Tuning a nanobody against YtfP

The target is YtfP, a gamma-glutamylcyclotransferase family protein from Sporocytophaga. The site in question spans helices and nearby loops and strands, mixing leucines and tyrosines with serines and acidic side chains. The binder is a 120-residue nanobody. All structures and binding effects here come from computation rather than experiment.

The target sequence is: MYLCSVKIEKIFVYGTLRKGGTAYHLMSSCMLLEEGITVSGFKLYDAGEYPFAFYTADPMDIITGDMFEIKEDILISLDEYEGEEYRKKVLPGFDCYIYILNKNNAPFLPVVSGGDWLLYKK

The starting nanobody is: DVQLVESGGGLVQAGGSLGLSCAASGTSFNLFAWGWYRQAPGKQREMVATSYRTGSLTYADSAKGRFTISRDNAKNTVYLQMNSLKPEDTAVYYCNYALKIGYGGFEDYWGQGTQVTVSS

Numbering runs sequentially along each chain, not by an antibody scheme. At the start, the nanobody's CDR1 loop lies against target Leu26 and Tyr81, CDR2 follows the helix from Asp73 to Ser77, CDR3 reaches Leu17, Tyr50 and Tyr86, and the framework covers His25. Each step mutates the working design, meaning the best nanobody so far.

Would N30R, G102S and Y103F be a step backward? No, the prediction is a step forward, and all three are kept. In CDR3, Tyr103 touched target Tyr86, while Phe103 also reaches Leu78 and Tyr99, perhaps because it sits more easily among nonpolar groups without a hydroxyl. Ser102 adds contact with target Tyr50. CDR1 loses the packing of Asn30 and a backbone hydrogen bond from Phe29, both to target Tyr81. No single mutation can take the credit.

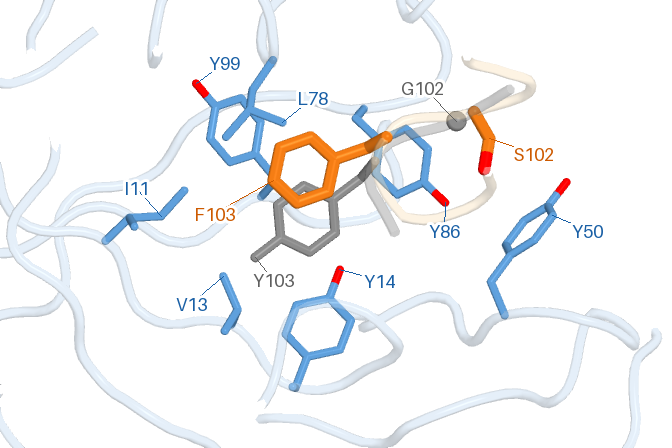
Y103F and G102S near target Tyr50, Leu78, Tyr86 and Tyr99, with old side chains gray, new ones orange and target residues blue. Only one of the repeated predictions is pictured each time, with dashes for its possible hydrogen bonds; the text goes by what most predictions agree on, which may be fewer bonds.

Would you expect A33G and F106I to help the binder engage the target? No, they should hinder it severely, and both are dropped. Ala33 in CDR1 only grazed target Leu26, but Phe106 in CDR3 covered Leu17, Ala23 and Leu26. The mutant cannot be placed reliably on the target, possibly because isoleucine fails to span that hydrophobic patch.

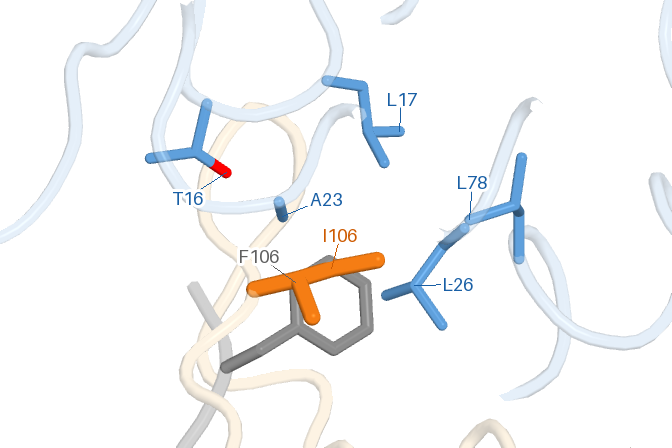
F106I beside target Leu17, Ala23 and Leu26.

Does binding rise after A33L and Y52V? No, it is predicted to fall sharply, so the working design stands. Leucine adds nonpolar bulk beside target Leu26, and valine removes the CDR2 ring that rested on target Ile74. No dependable complex emerges, though a short, branched valine may simply lack the reach.

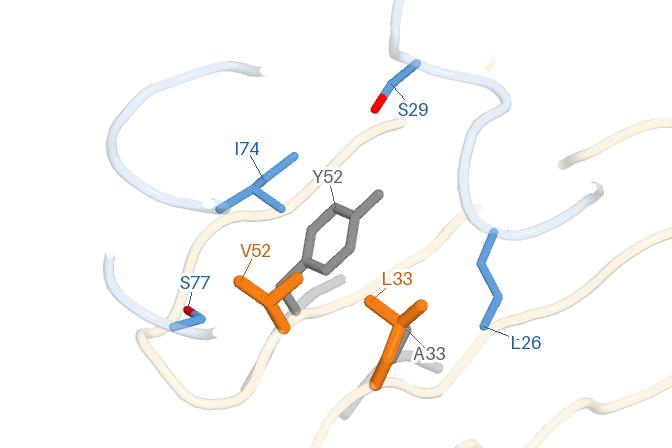
Y52V and A33L near target Leu26, Ser29 and Ile74.

Would Y52L and S56G set the binder back? No, in the model it is more like standing still, and neither is adopted. Leu52 keeps the contact with target Ile74 and adds Asp73, while Gly56, also in CDR2, gives up serine's hydrogen bond to Asp73. An aromatic ring at 52 seems dispensable, although a gain and a loss could be cancelling.

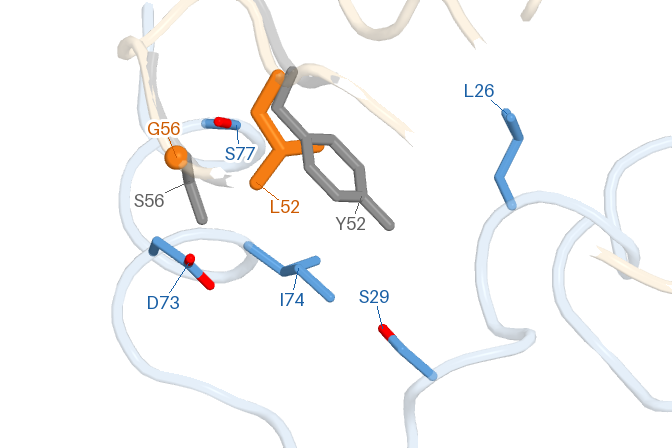
Y52L and S56G by target Asp73 and Ile74.

Should Y52F and K100M help the binder engage? Yes, they are expected to help, and both join the working design. Phe52 stays on target Ile74. In CDR3, Lys100 lay against target Leu78, and Met100 touches both Leu78 and Tyr81, a plausible home for a flexible, uncharged chain. The backbone of Phe103 also gains a hydrogen bond to target Tyr86.

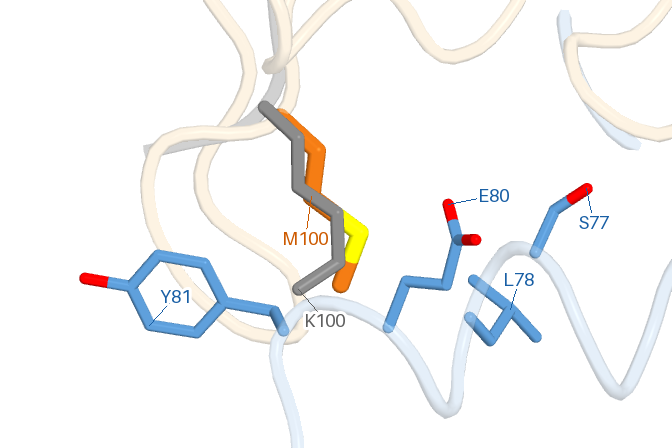
K100M beside target Leu78 and Tyr81.

Does binding increase with R30F, M100R and S102D? No, computed binding drops steeply, and the set is discarded. In the working design, Arg30 now leans on target Tyr81, as does Met100, and Ser102 touches target Tyr50 and Tyr81 while hydrogen bonding to Glu85. The mutant has no trustworthy structure, but aspartate could repel that glutamate, and Arg100 would bring charge back beside target Leu78.

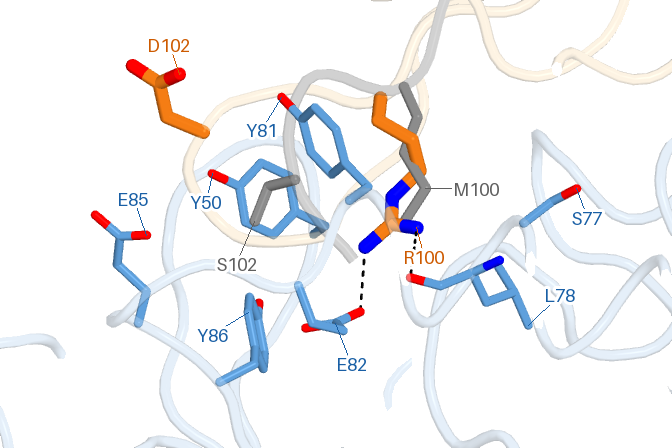
S102D and M100R near target Tyr50, Leu78, Tyr81 and Glu85.

Would F52W, L57F and G104I be a step backward? Yes, predicted binding worsens greatly, and none is kept. All three add bulk: Phe52 sat on target Ile74, Leu57 in CDR2 brushed target Lys71, and the backbone of Gly104 in CDR3 hydrogen bonded to target Thr16. Glycine may be what permits that close approach, but without a credible complex the cause stays open.

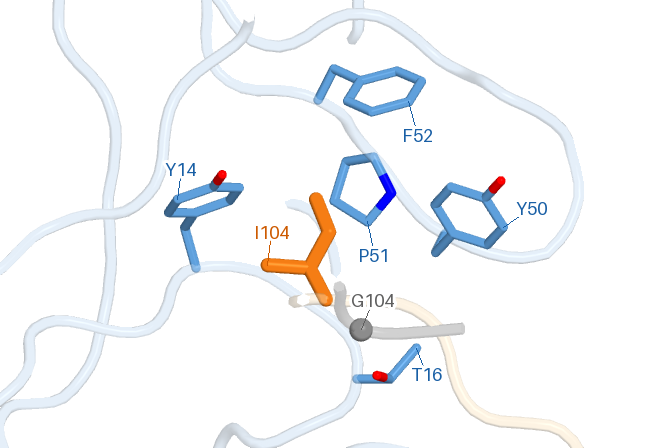
G104I near target Tyr14, Thr16 and Tyr50.

Would you expect R30N and T54S to help? No, modelled engagement seems unaffected, so the working design is unchanged. Asn30 loses arginine's contact with target Tyr81. In CDR2, Ser54 preserves threonine's hydrogen bond to the target Asp73 backbone and its contact with Ile76, and trades packing against Ser77 for hydrogen bonds to it.

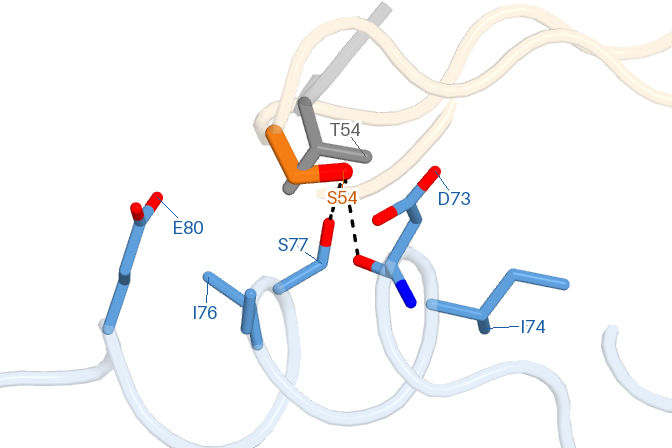
T54S beside target Asp73, Ile76 and Ser77.

Does binding rise after F103H and G105A? No, it is predicted to fall, and the pair is left behind. Phe103 nestled among target Ile11, Leu17, Leu78, Tyr86 and Tyr99. His103 keeps those tyrosines, touches Tyr81 and Glu82, and hydrogen bonds to the Leu78 backbone, but loses Ile11, Leu17 and the bond to Tyr86. Ala105 settles against target Tyr50, which glycine only skimmed. These and other new contacts apparently cannot repay the lost hydrophobic burial.

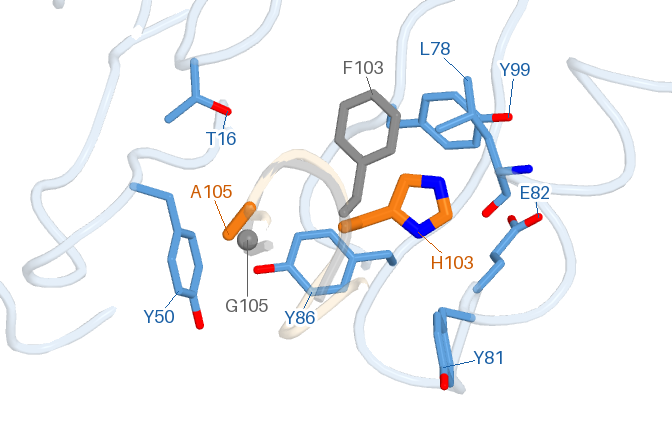
F103H and G105A among target Tyr50, Leu78, Tyr86 and Tyr99.

Would S102D, F103L and G105N cost the binder ground? Yes, a great deal by prediction, and they are rejected. Aspartate again replaces the serine bonded to target Glu85, leucine removes the well-surrounded ring at 103, and asparagine adds a side chain near target Tyr50. The model finds no convincing arrangement, and any of these CDR3 changes could be responsible.

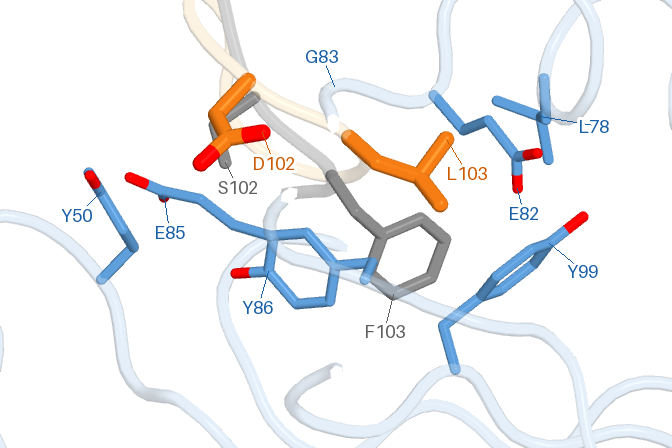
F103L and S102D near target Leu78, Glu85 and Tyr86.

Should S56R, L57S and S102R improve engagement? No, they are expected to hinder it badly, and none carries forward. Ser56 hydrogen bonded to target Lys71 and Asp73, Leu57 hardly made contact, and Ser102 fitted against target Tyr50, Tyr81 and Glu85. Arginine looks attractive near acids, yet no reliable complex forms, suggesting that fit may outweigh charge here.

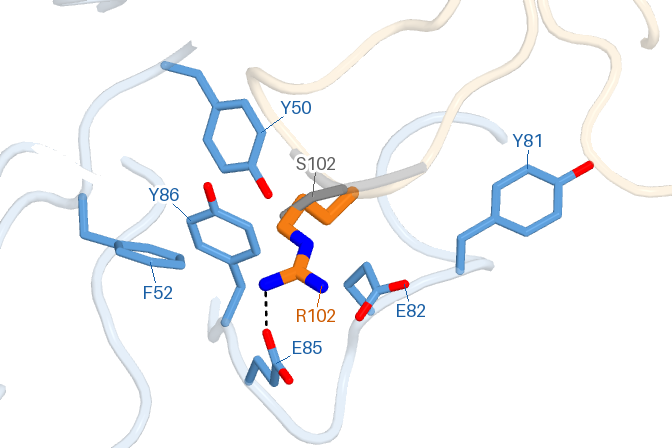
S102R near target Tyr50, Tyr81 and Glu85.

Does binding go up with T54N and S102G? No, the computed result is a steep fall, and the working design holds. Thr54 sat close against the target helix at Asp73, Ile76 and Ser77, where asparagine may fit poorly. Glycine at 102 removes the hydroxyl near target Glu85 and could loosen CDR3. The mutant's placement is too uncertain to confirm either idea.

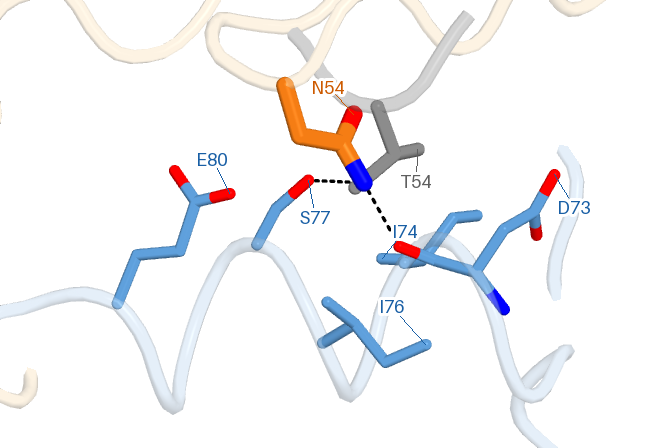
T54N beside target Asp73, Ile76 and Ser77.

Would T54S and S56A be a step backward? No, they are a predicted step forward, and both are kept. Ser54 again adds hydrogen bonds to target Ser77. Ala56 gives up bonds to target Lys71 and Asp73 but still rests on Asp73. Elsewhere, Thr58 gains contact with target Ile74 and Phe103 loses its backbone bond to target Tyr86. Since T54S was neutral alongside R30N, either alanine helps here or R30N masked a benefit there.

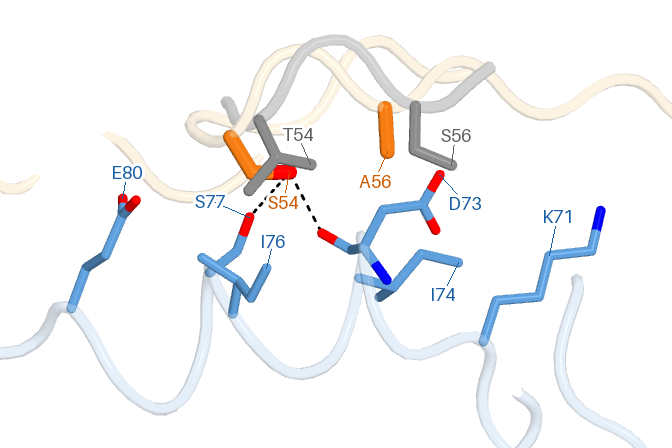
T54S and S56A along target Lys71, Asp73, Ile76 and Ser77.

Would you expect F52Y, M100Q and S102I to help? No, they should hinder engagement greatly, and they are set aside. Tyr52 gains a hydrogen bond to the target Leu26 backbone, but Gln100 loses methionine's contact with target Leu78. Ile102 touches the target's Tyr50, Phe52 and Tyr86, without the hydrogen bond that Ser102 now makes to Tyr86. The whole nanobody shifts, and CDR2 loses some packing on target Ile74 and Ile76, so local changes may be disturbing the overall fit.

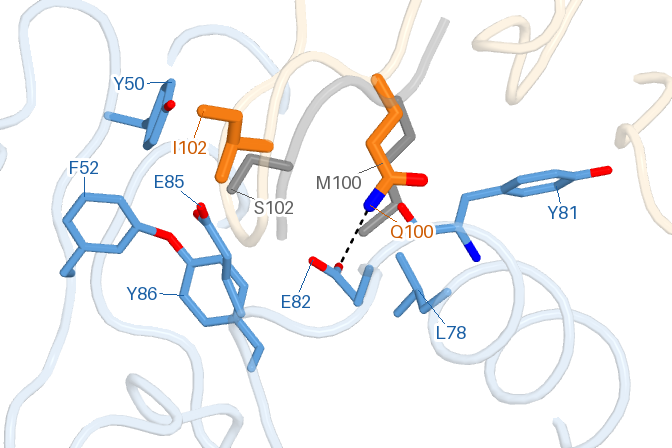
S102I and M100Q near target Tyr50, Leu78, Tyr81 and Tyr86.

Does binding rise after R53K, I101R and F103S? No, modelled binding falls a long way, and nothing is retained. In CDR2, Lys53 loses arginine's salt bridge to target Glu80. Arg101 keeps a backbone bond to target Tyr81 and gains a salt bridge to Glu49. Ser103 also bonds to target Tyr81 through its backbone, but abandons the ring's contacts with Tyr14, Leu78 and Tyr99. New polar contacts again seem a poor substitute for burial.

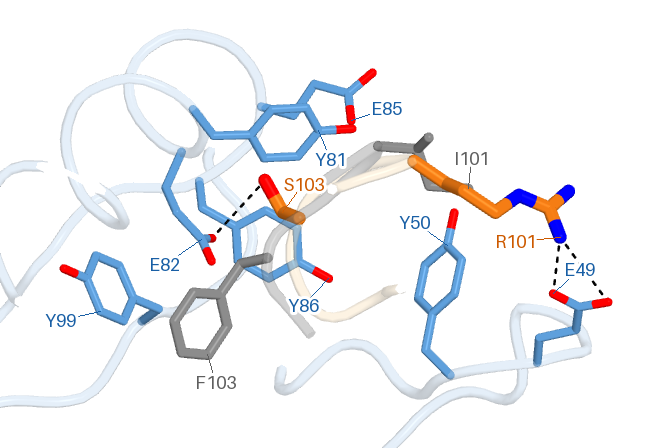
F103S and I101R near target Glu49, Tyr81 and Tyr99.

Would F52V, R53K and F103V set the binder back? Yes, predicted binding is far worse, and the working design stays. The mutations remove the ring on target Ile74, the arginine paired with Glu80, and the ring among Tyr14, Leu78 and Tyr99. No clear binding mode remains. Valine is hydrophobic, but may be too small for either ring's place.

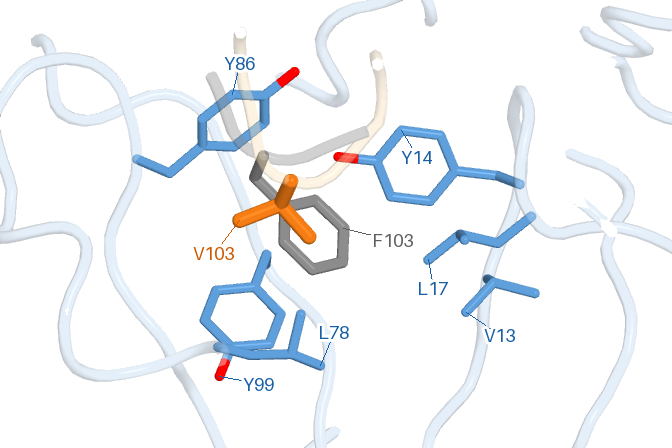
F103V among target Tyr14, Leu78 and Tyr99.

Should F29S, A33Q and N96L help the binder engage? Yes, they are expected to help, and all three are adopted. In CDR1, Ser29 makes a backbone hydrogen bond to target Tyr81 where Phe29 had no lasting contact. Gln33 bonds to the backbone of target Leu26, which the alanine, glycine and leucine tried there have no polar side chain to do. In CDR3, Leu96 surrenders asparagine's bond to target His25. Arg30 also regains target Tyr81, and the binder's Phe52 and Thr58 engage the target's own Ser29. The gain belongs to the set.

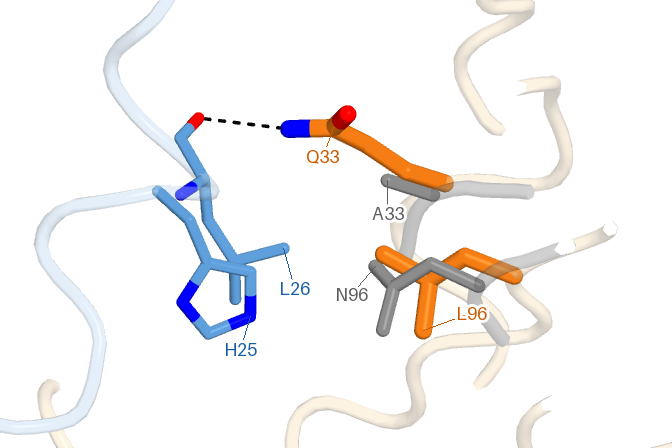
N96L and A33Q beside target His25 and Leu26.

Does binding increase with R30F and F106L? No, it is predicted to drop sharply, and neither is kept. Arg30 lay on target Tyr81, and Phe106 covered target Leu17, Ala23 and Leu26. The mutant cannot be positioned with confidence. Leucine may cover that patch too poorly, but R30F also appeared in an earlier steep loss, so the blame cannot be divided.

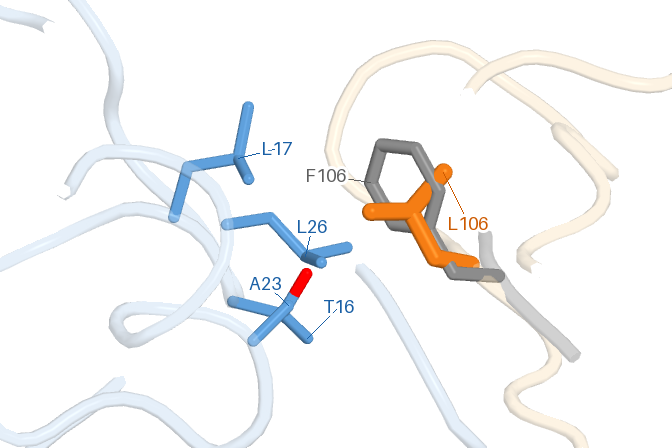
F106L beside target Leu17, Ala23 and Leu26.

The best design overall carries F29S, N30R, A33Q, Y52F, T54S, S56A, N96L, K100M, G102S and Y103F. It is predicted to bind far better than the starting nanobody, with a confidently modelled interface.

Its sequence is: DVQLVESGGGLVQAGGSLGLSCAASGTSSRLFQWGWYRQAPGKQREMVATSFRSGALTYADSAKGRFTISRDNAKNTVYLQMNSLKPEDTAVYYCLYALMISFGGFEDYWGQGTQVTVSS

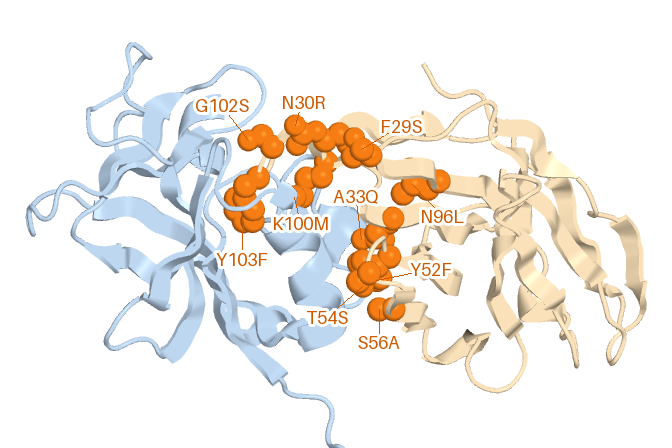
The final complex, with the target pale blue, the binder pale orange and side chains that differ from the start as orange spheres.

So what does this target want? Mutations always came in groups, so preferences at single positions are inferences. In CDR3, the predictions favor large hydrophobic side chains: Phe103 against target Leu17, Tyr86 and Tyr99, Phe106 over target Leu17, Ala23 and Leu26, and Met100 on target Leu78 and Tyr81. Between them they favor small residues, with Ser102 by target Tyr50 and Gly104 bonded to target Thr16.

In CDR2, they favor phenylalanine at 52 on target Ile74, though leucine appears tolerable, along with Arg53 paired to target Glu80 and small Ser54 and Ala56 against the helix. In CDR1, they favor Ser29 and Arg30 at target Tyr81, and a hydrogen bond donor at 33 that reaches the target Leu26 backbone. The binder's Phe32 also covers target Leu26 and Leu78, and its Tyr37 and Asp108 hold target His25, though none of the three was varied.

The predictions argue against smaller or polar replacements for the rings at 103 and 106, valine or tryptophan at 52, lysine at 53, polar or charged residues at 100, charge, bulk or glycine at 102, and bulk at 104. Above all, they favor keeping the hydrophobic contacts filled and adding hydrogen bonds around them.